# An antibody Fv against an EfeO-type cupredoxin-like protein

The target is an EfeO-type cupredoxin-like domain-containing protein from Micrococcaceae, possibly a single domain of it. Its site is a threonine-rich face of strands with adjoining loops.

Target sequence: MKAIQARAALPLTAALLLVGCASGGGSPGASTAQGTATASATATETTTATTAGAAITIKDFDYGAPLTVAPGAVVTVTNKDTAGHTVTVDDGSAFDVNVRGNGGTATFTAPSLPGTYPYHCTYHPNMHGTLTVK

Starting Fv: VH: EVQLEQSGAELMKPGASVKISCKATGYNIILAQLEWIKQRPGHSLEWIGEIQVLTGKTYYNEKVKGKVTFTADASSNTAYMQLSSLTSEDSAVYYCARNEVAFDYWGQGTTLTVSS VL: DIELTQSPATLSVTPGDSVSLSCRASQSVLKGLHWYQQKSHESPRLLIKYASTSLSGIPSRFSGSGSGTDFTLSINSVETEDFGVYFCQQFIDNTYTFGGGTKLDIK

Folding the sequences together gives this model.
């Protein structure tokens, strides 16, 4: 019996923290007027350029808690088991992704239509999960 | 429709480097994995490796360690494979393929000839 | 590494014959086996995923079966457009190993 030792490789998930507070005064080169200011048709919310990706972490042949995502969100799957797995929609073809074992990662795009999407592992039929798109 | 258009044939000398491109249309390359495959004349398909463009993560076949480097440019929807220190054993057709569930769309192939 | 052994290496048939192409894995790949067709001077084309699931647009005369270590691609009533090389591929390991191929030739 040959055991292949895989080095732990954690995927780097880029997460940008939202800057949630406008303080009085601005940084050099940018000032935010306070009070009643005449603004152009400019959105006042600070929108981060990067939407934090939704994540599925597979461990012990389990997809974890049900996940809710926006339509078309990119979902990152991390597989902490030694066995390979898939994330395969039960009905239709909206998503079907293979994910390597031993910390492997893969991505898929969530369906564009809101709804509940049960899914499974094609290799291990007793593994079930649910993706909700709202 | 999904299409992968590869750069044209290359004739190279031993010891040189070459960069093969794979431009996608019909989908955004950050949304799927892209694979590279080698086929020497009279031989089977040999998987070279994978790039996951969203994260920048790469996987290389151990047999090509140090030979190849994958990059991608999301703004041009193009992936690249660079081969270095070319030898005659690198003479082959090289394919890129999209991997959403299996290798469902393939480029037309790029023929590389390495000769003195 | 998981090795895939395809047999026979070459299969010569007359159009209208029905054939079976074998792929054997050195250890179980569950249902993680795919089939590709490569015609002369063309890129490979995915025919069957997960041993038995046909892709959209693939003629119904192609079917796949098996799991574990023994897999079969069947072609009912071979047509002249089917001649070429057929490859199996496993997806379970970290490397995506291909078999050596079976060449389907006209008799």
């Amino acid at each position: 019996m040959k055991a292949i030792q895989a080095r732990a490789a954690l995927p780097l998930t880029a997460a940008l923290l939202l800057v949630g507070c406008a303080s009085g005064g601005g940084s050099p080169g940018a000032s935010t007027a306070q009070g009643t200011a005449t603004a152009s048709a400019t959105a006042t919310e600070t929108t981060t350029a990067t939407t934090a990706g939704a994540a599925i972490t597979i461990k012990d042949f389990d997809y974890g808690a049900p996940l809710t995502v926006a339509p078309g969100a990119v979902v990152t799957v991390t597989n902490k088991d030694t066995a390979g797995h898939t994330v395969t929609v039960d009905d239709g073809s909206a998503f079907d992704v293979n994910v390597r074992g031993n910390g492997g990662t893969a991505t898929f795009t969530a369906p564009s239509l809101p709804g509940t999407y049960p899914y499974h592992c094609t290799y291990h039929p007793n593994m079930h999960g649910t993706l909700t798109v709202k | 429709e999904v299409q992968l258009e590869q750069s044209g044939a290359e004739l190279m000398k031993p010891g040189a480097s070459v960069k093969i491109s794979c431009k996608a249309t019909g989908y955004n390359i950050i949304l799927a994995q892209l694979e590279w495959i080698k086929q020497r004349p009279g031989h089977s398909l040999e998987w070279i490796g994978e790039i996951q463009v969203l994260t920048g993560k790469t996987y290389y076949n151990e047999k090509v360690k140090g030979k190849v480097t994958f990059t991608a440019d999301a703004s041009s929807n193009t992936a690249y494979m660079q081969l270095s220190s070319l030898t005659s054993e690198d003479s082959a057709v090289y394919y890129c393929a999209r991997n959403e569930v299996a290798f469902d769309y393939w480029g037309q192939g790029t023929t590389l000839t390495v000769s003195s | 590494d998981i090795e895939l052994t395809q047999s026979p290496a070459t299969l010569s048939v007359t159009p209208g014959d029905s054939v079976s192409l074998s792929c054997r894995a050195s250890q179980s790949v569950l249902k993680g086996l795919h089939w590709y067709q490569q015609k002369s001077h063309e890129s490979p084309r995915l025919l069957i995923k997960y041993a038995s699931t046909s892709l959209s647009g693939i003629p119904s005369r192609f079917s796949g079966s098996g799991s574990g270590t023994d897999f079969t691609l069947s072609i009912n009533s071979v047509e002249t457009e089917d001649f070429g090389v057929y490859f199996c591929q496993q997806f379970i390991d970290n490397t995506y190993t291909f078999g050596g191929g079976t060449k389907l030739d006209i008799k």

All structures and binding effects described here are computed, and none has been measured. Antibody residues are marked HC (heavy chain) or LC (light chain); unmarked residues belong to the target. Numbering is sequential along each chain and follows no antibody scheme.

In the starting model, HC Glu50 forms a salt bridge with Arg100, and LC Lys49 forms another with Asp96. HC Gln33 and HC Gln52 hydrogen-bond to Thr107 and Thr105, respectively, while several LC side chains gather around Tyr123. Each mutant is made from, and compared with, the best design so far, called the working design.

## Around Tyr123, Arg100 and Asn98

The first mutant combines HC Ile30 to Leu with LC Leu30 to Asp, and its predicted affinity is lower. HC position 30 loses its faint contact with Thr107. LC Leu30 rests against Tyr123, whereas the aspartate only grazes Tyr123 and Pro125 in a shifted pose. A carboxylate is probably a poorer partner for the aromatic ring, although neither mutation is tested alone.

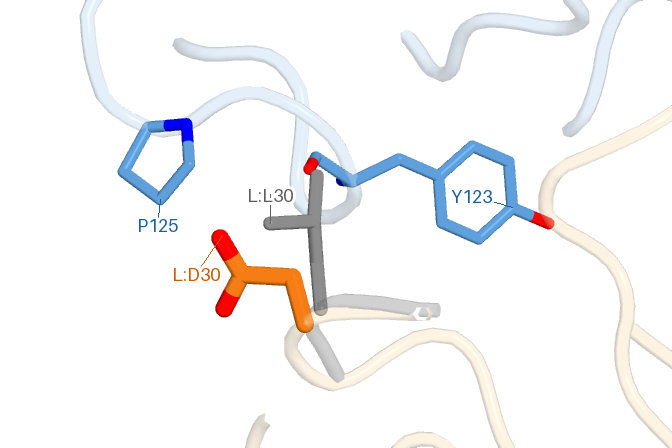
LC Leu30 to Asp near Tyr123 and Pro125, with the old side chain gray, the new one orange and target residues blue. Each close-up shows one of several predicted models, with close polar atoms joined by dashes; the text follows the consensus of the predictions, so the two can differ.

With HC Glu50 to Lys and LC Phe91 to Gln, predicted affinity is much lower. The original residues pair with Arg100 and lie against Asn98, respectively, but the mutant cannot be placed reliably. Repulsion between the lysine and Arg100 is a plausible cause, and losing the phenyl ring may contribute.

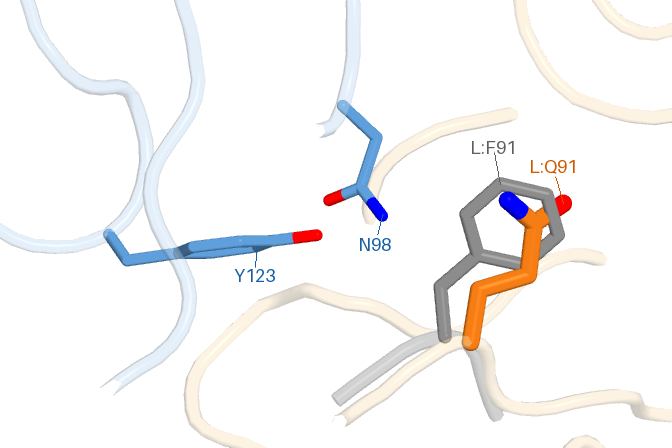
LC Phe91 to Gln, overlaid on the earlier pose beside Asn98 and Tyr123.

LC Phe91 to Met leaves predicted affinity about the same. Methionine still lies against Asn98 and adds a hydrogen bond to it through its own backbone, while the shifted pose lets HC Lys57 bond to the Gly103 backbone. A flexible nonpolar side chain apparently can stand in for the ring. The starting Fv remains the working design.

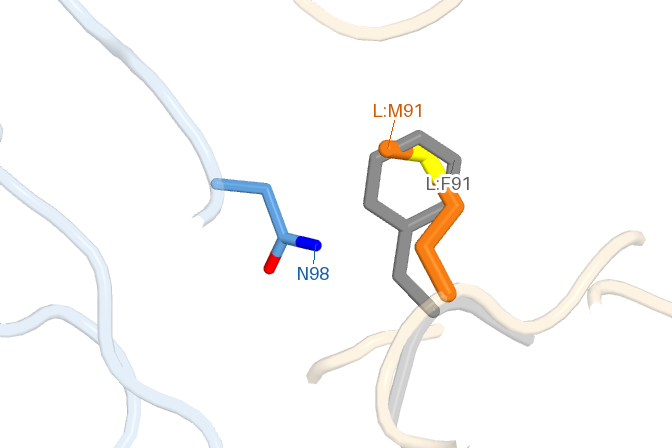
LC Phe91 to Met beside Asn98.

## The strand face and Asp96

Pairing HC Leu31 to Tyr with HC Val101 to Ser gives higher predicted affinity. The tyrosine keeps leucine's contact with Val74, and its backbone gains a hydrogen bond to Thr107. The serine sits against Asp96 as valine does, and its hydroxyl may suit that acidic neighbor better. HC Glu100 also gains a backbone-to-backbone hydrogen bond with Asn98. The credit cannot be divided, and both mutations enter the working design.

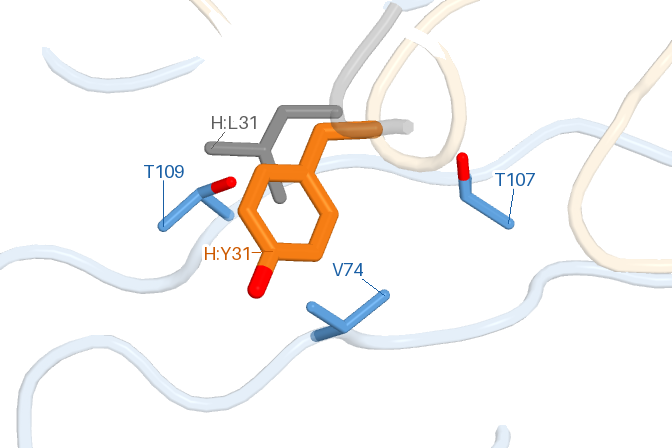
HC Leu31 to Tyr with Val74, Thr107 and Thr109.

For HC Gln52 to Asn with LC Lys49 to Val, predicted affinity is far lower, and no dependable pose emerges. In the working design, the glutamine bonds to both the backbone and side chain of Thr105, and the lysine pairs with Asp96. Asparagine may be too short to reach, and valine cannot form a salt bridge; either loss could be responsible.

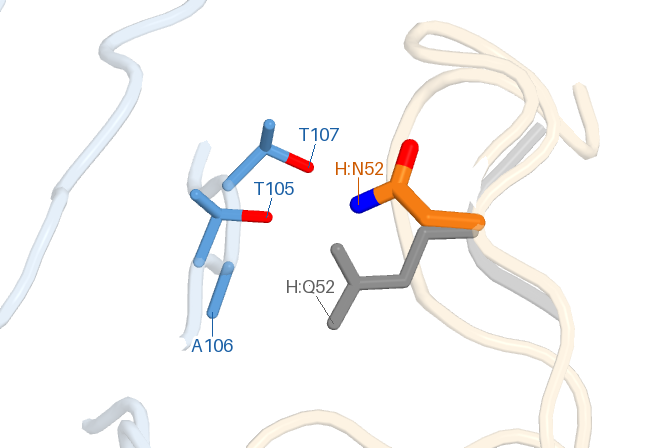
HC Gln52 to Asn, overlaid on the earlier pose beside Thr105, Ala106 and Thr107.

## Side chains flanking Arg100

Changing HC Tyr59 to Glu makes little difference to predicted affinity. Tyrosine leans on Arg100, whereas glutamate only skims it and forms no salt bridge. The pose shifts, and LC Asn94 also stops packing against the arginine, which suggests some tolerance around this residue. The mutation is not kept.

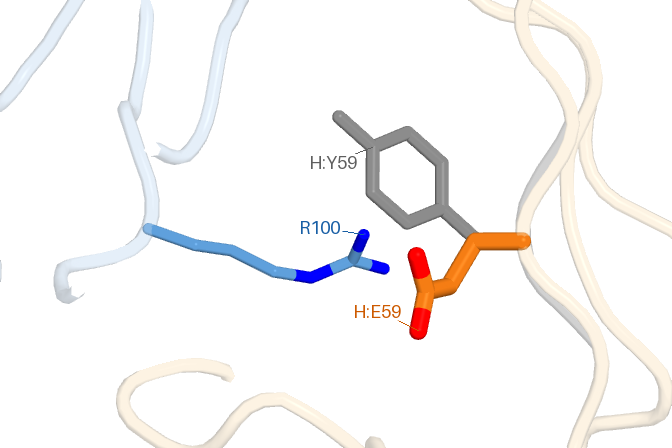
HC Tyr59 to Glu beside Arg100.

After LC Asn94 to Glu, predicted affinity is essentially unchanged. Both residues lie against Arg100 and hydrogen-bond to it through their backbone, so the added charge again yields no salt bridge. The shifted pose brings HC Gln33 into a hydrogen bond with Thr107 and LC Leu30 against Tyr123, without net benefit. The working design keeps its asparagine.

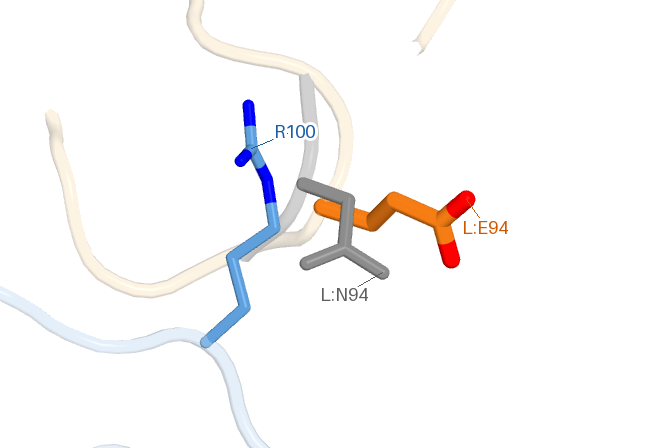
LC Asn94 to Glu beside Arg100.

## The edges at Gly103 and Tyr123

The mutant carrying HC Lys57 to Asn and LC Gly32 to Asp has much lower predicted affinity. In the working design, the lysine reaches the Gly103 backbone and the glycine lightly brushes Tyr123. The mutant's pose is too uncertain to interpret. Asparagine may fall short of Gly103, or aspartate may crowd a position that previously has no side chain.

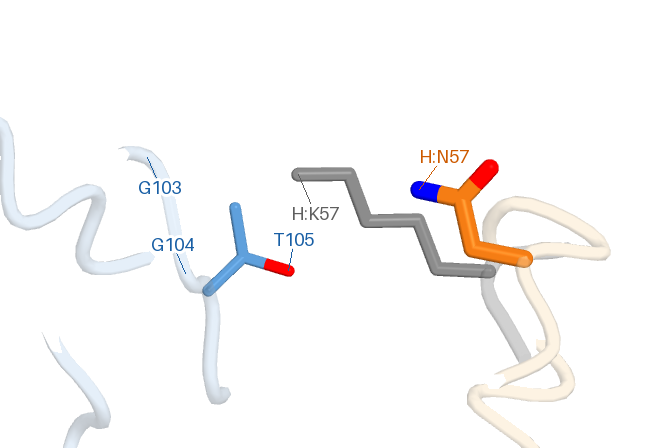
HC Lys57 to Asn, overlaid on the earlier pose beside Gly103, Gly104 and Thr105.

LC Lys31 to Trp makes predicted affinity far lower. The lysine has only marginal contact with Tyr123, so lost contacts hardly explain the result. The bulky indole may not fit beside the target's loops, or the positive charge may matter, but there is no reliable model of the mutant complex to distinguish these ideas.

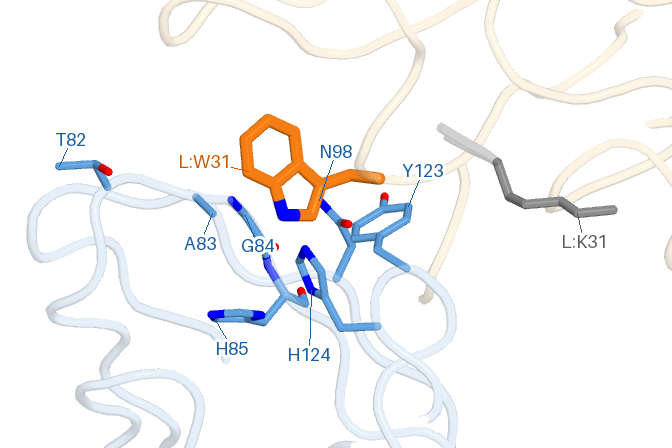
LC Lys31 to Trp, overlaid on the earlier pose near Thr82 through His85, Asn98, Tyr123 and His124.

## The strand at Val97 and Asn98

With HC Glu100 to Ile, predicted affinity is higher. Isoleucine preserves the backbone-to-backbone hydrogen bond with Asn98 and adds packing against Val97, although HC Gln33 leaves Ala106 as the pose shifts. A branched hydrocarbon is a natural partner for valine, and removing a negative charge near Asp96 may also help. This mutation joins the working design.

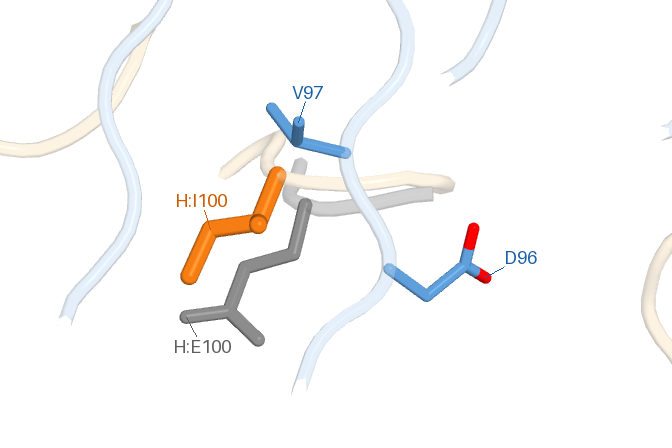
HC Glu100 to Ile with Asp96 and Val97.

Combining HC Lys57 to Asp with LC Phe91 to Ser gives much lower predicted affinity. HC position 57 trades its hydrogen bond to the Gly103 backbone for one to Thr105. LC position 91 exchanges packing against Asn98 and Arg100 for hydrogen bonds to Asn98 and Tyr123. The shifted pose adds other contacts but breaks the bond from LC Tyr50 to Asp96. New polar contacts apparently do not compensate for the losses, though neither mutation can be singled out.

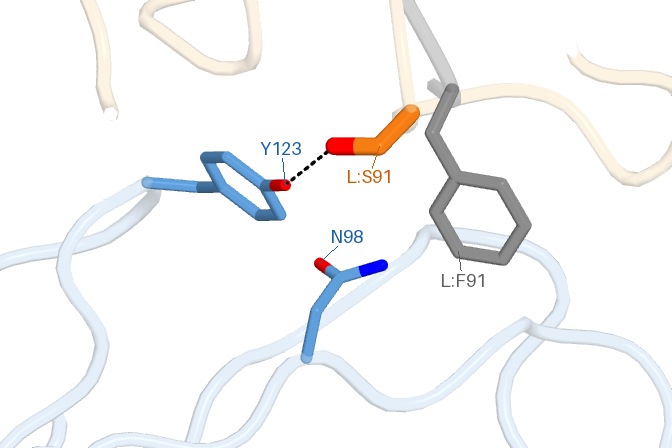
LC Phe91 to Ser with Asn98 and Tyr123.

## The HC periphery

HC Thr55 to Leu lowers predicted affinity. Threonine scarcely reaches Thr105, whereas leucine lies across Thr76, Thr105 and Thr107. The pose shifts and HC Gln33 gains contacts, but hydrogen bonds to the target backbone disappear: HC Lys57 releases Gly103, and LC Asn94 releases Thr82 and Gly101. The extra local packing may cost more elsewhere than it provides.

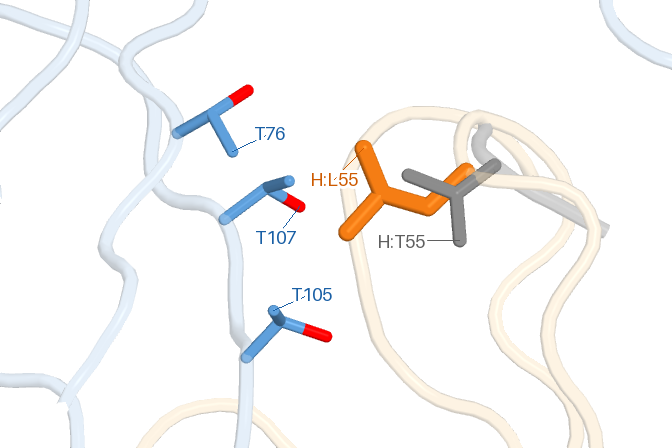
HC Thr55 to Leu with Thr76, Thr105 and Thr107.

For HC Phe103 to Ile, predicted affinity is lower. Neither side chain contacts the target consistently, so the effect is probably indirect. In the altered pose, LC Phe91 moves off Asn98 and Arg100, and LC Asn94 loses its bond to Thr82. The phenylalanine may support the HC CDR3 loop or the pairing of the two chains.

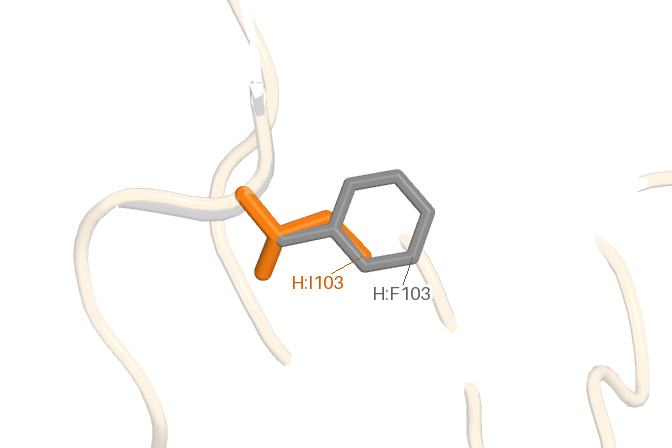
HC Phe103 to Ile, with no target residue close enough to be drawn.

## LC CDR3 against the target loops

Mutating LC Asn94 to Thr results in lower predicted affinity. Threonine retains the packing and backbone hydrogen bond with Arg100, but lacks the bonds that asparagine now makes to the backbones of Thr82 and Gly101. LC Phe91 also leaves Arg100, while HC Gln33 gains contacts. The amide seems useful in this working design; the neutral glutamate mutation comes from an earlier one, which has neither bond to lose.

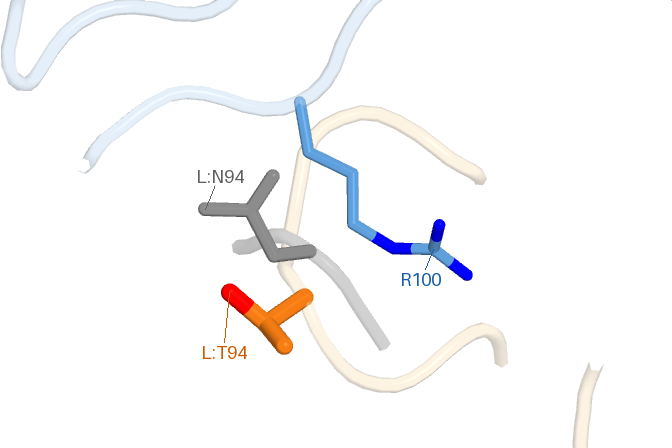
LC Asn94 to Thr beside Arg100.

LC Ile92 to Leu yields similar predicted affinity. Both isomers rest against Tyr123, suggesting that nonpolar bulk matters more here than branching. As the pose shifts, LC Tyr96 replaces LC Phe91 against Arg100, and LC Asn94 loses its bond to Thr82. The mutation is not carried forward.

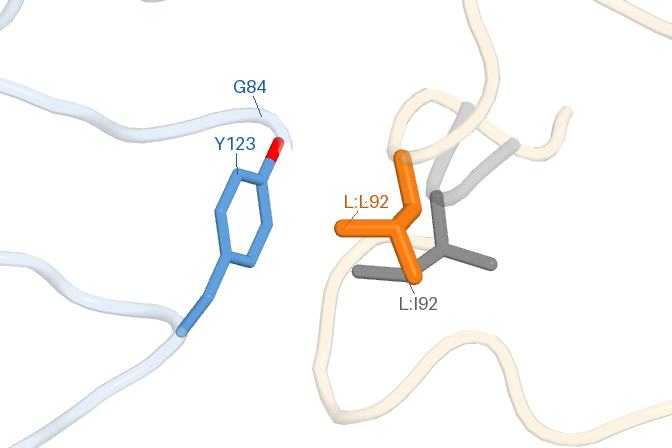
LC Ile92 to Leu with Gly84 and Tyr123.

## The whole interface

The best design overall carries HC Leu31 to Tyr, HC Glu100 to Ile and HC Val101 to Ser. Its predicted affinity is much higher than that of the starting Fv, and its interface is modelled with moderate confidence.

Final Fv: VH: EVQLEQSGAELMKPGASVKISCKATGYNIIYAQLEWIKQRPGHSLEWIGEIQVLTGKTYYNEKVKGKVTFTADASSNTAYMQLSSLTSEDSAVYYCARNISAFDYWGQGTTLTVSS VL: DIELTQSPATLSVTPGDSVSLSCRASQSVLKGLHWYQQKSHESPRLLIKYASTSLSGIPSRFSGSGSGTDFTLSINSVETEDFGVYFCQQFIDNTYTFGGGTKLDIK

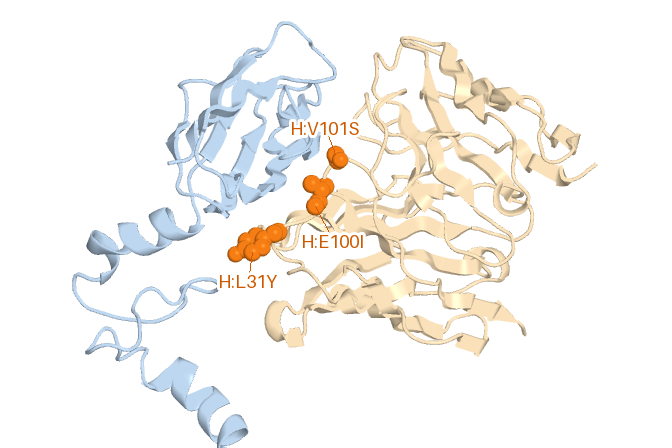
The final complex, with the target pale blue, the Fv pale orange and side chains that differ from the start as orange spheres.

Along the strands, the predictions favor a nonpolar side chain at HC position 100, meeting Val97 while its backbone bonds to Asn98. They also favor, as a pair, HC Tyr31 against Val74 and the small, polar HC Ser101, which hydrogen-bonds to Asp96 in the final model. Around Tyr123 and Asn98, they favor nonpolar residues at LC positions 30, 91 and 92, alongside the untested aromatic LC Tyr50.

The favored designs retain opposite charges facing the target's own, HC Glu50 at Arg100 and LC Lys49 at Asp96, and reach its backbone with the polar side chains of HC Gln52, HC Lys57 and LC Asn94. Of these five, only LC Asn94 is tested alone. Extra acids beside Arg100 bring no predicted gain. The predictions argue against tryptophan at LC position 31, leucine at HC position 55 and removing the ring of HC Phe103, even though the original residues make little or no contact with the target.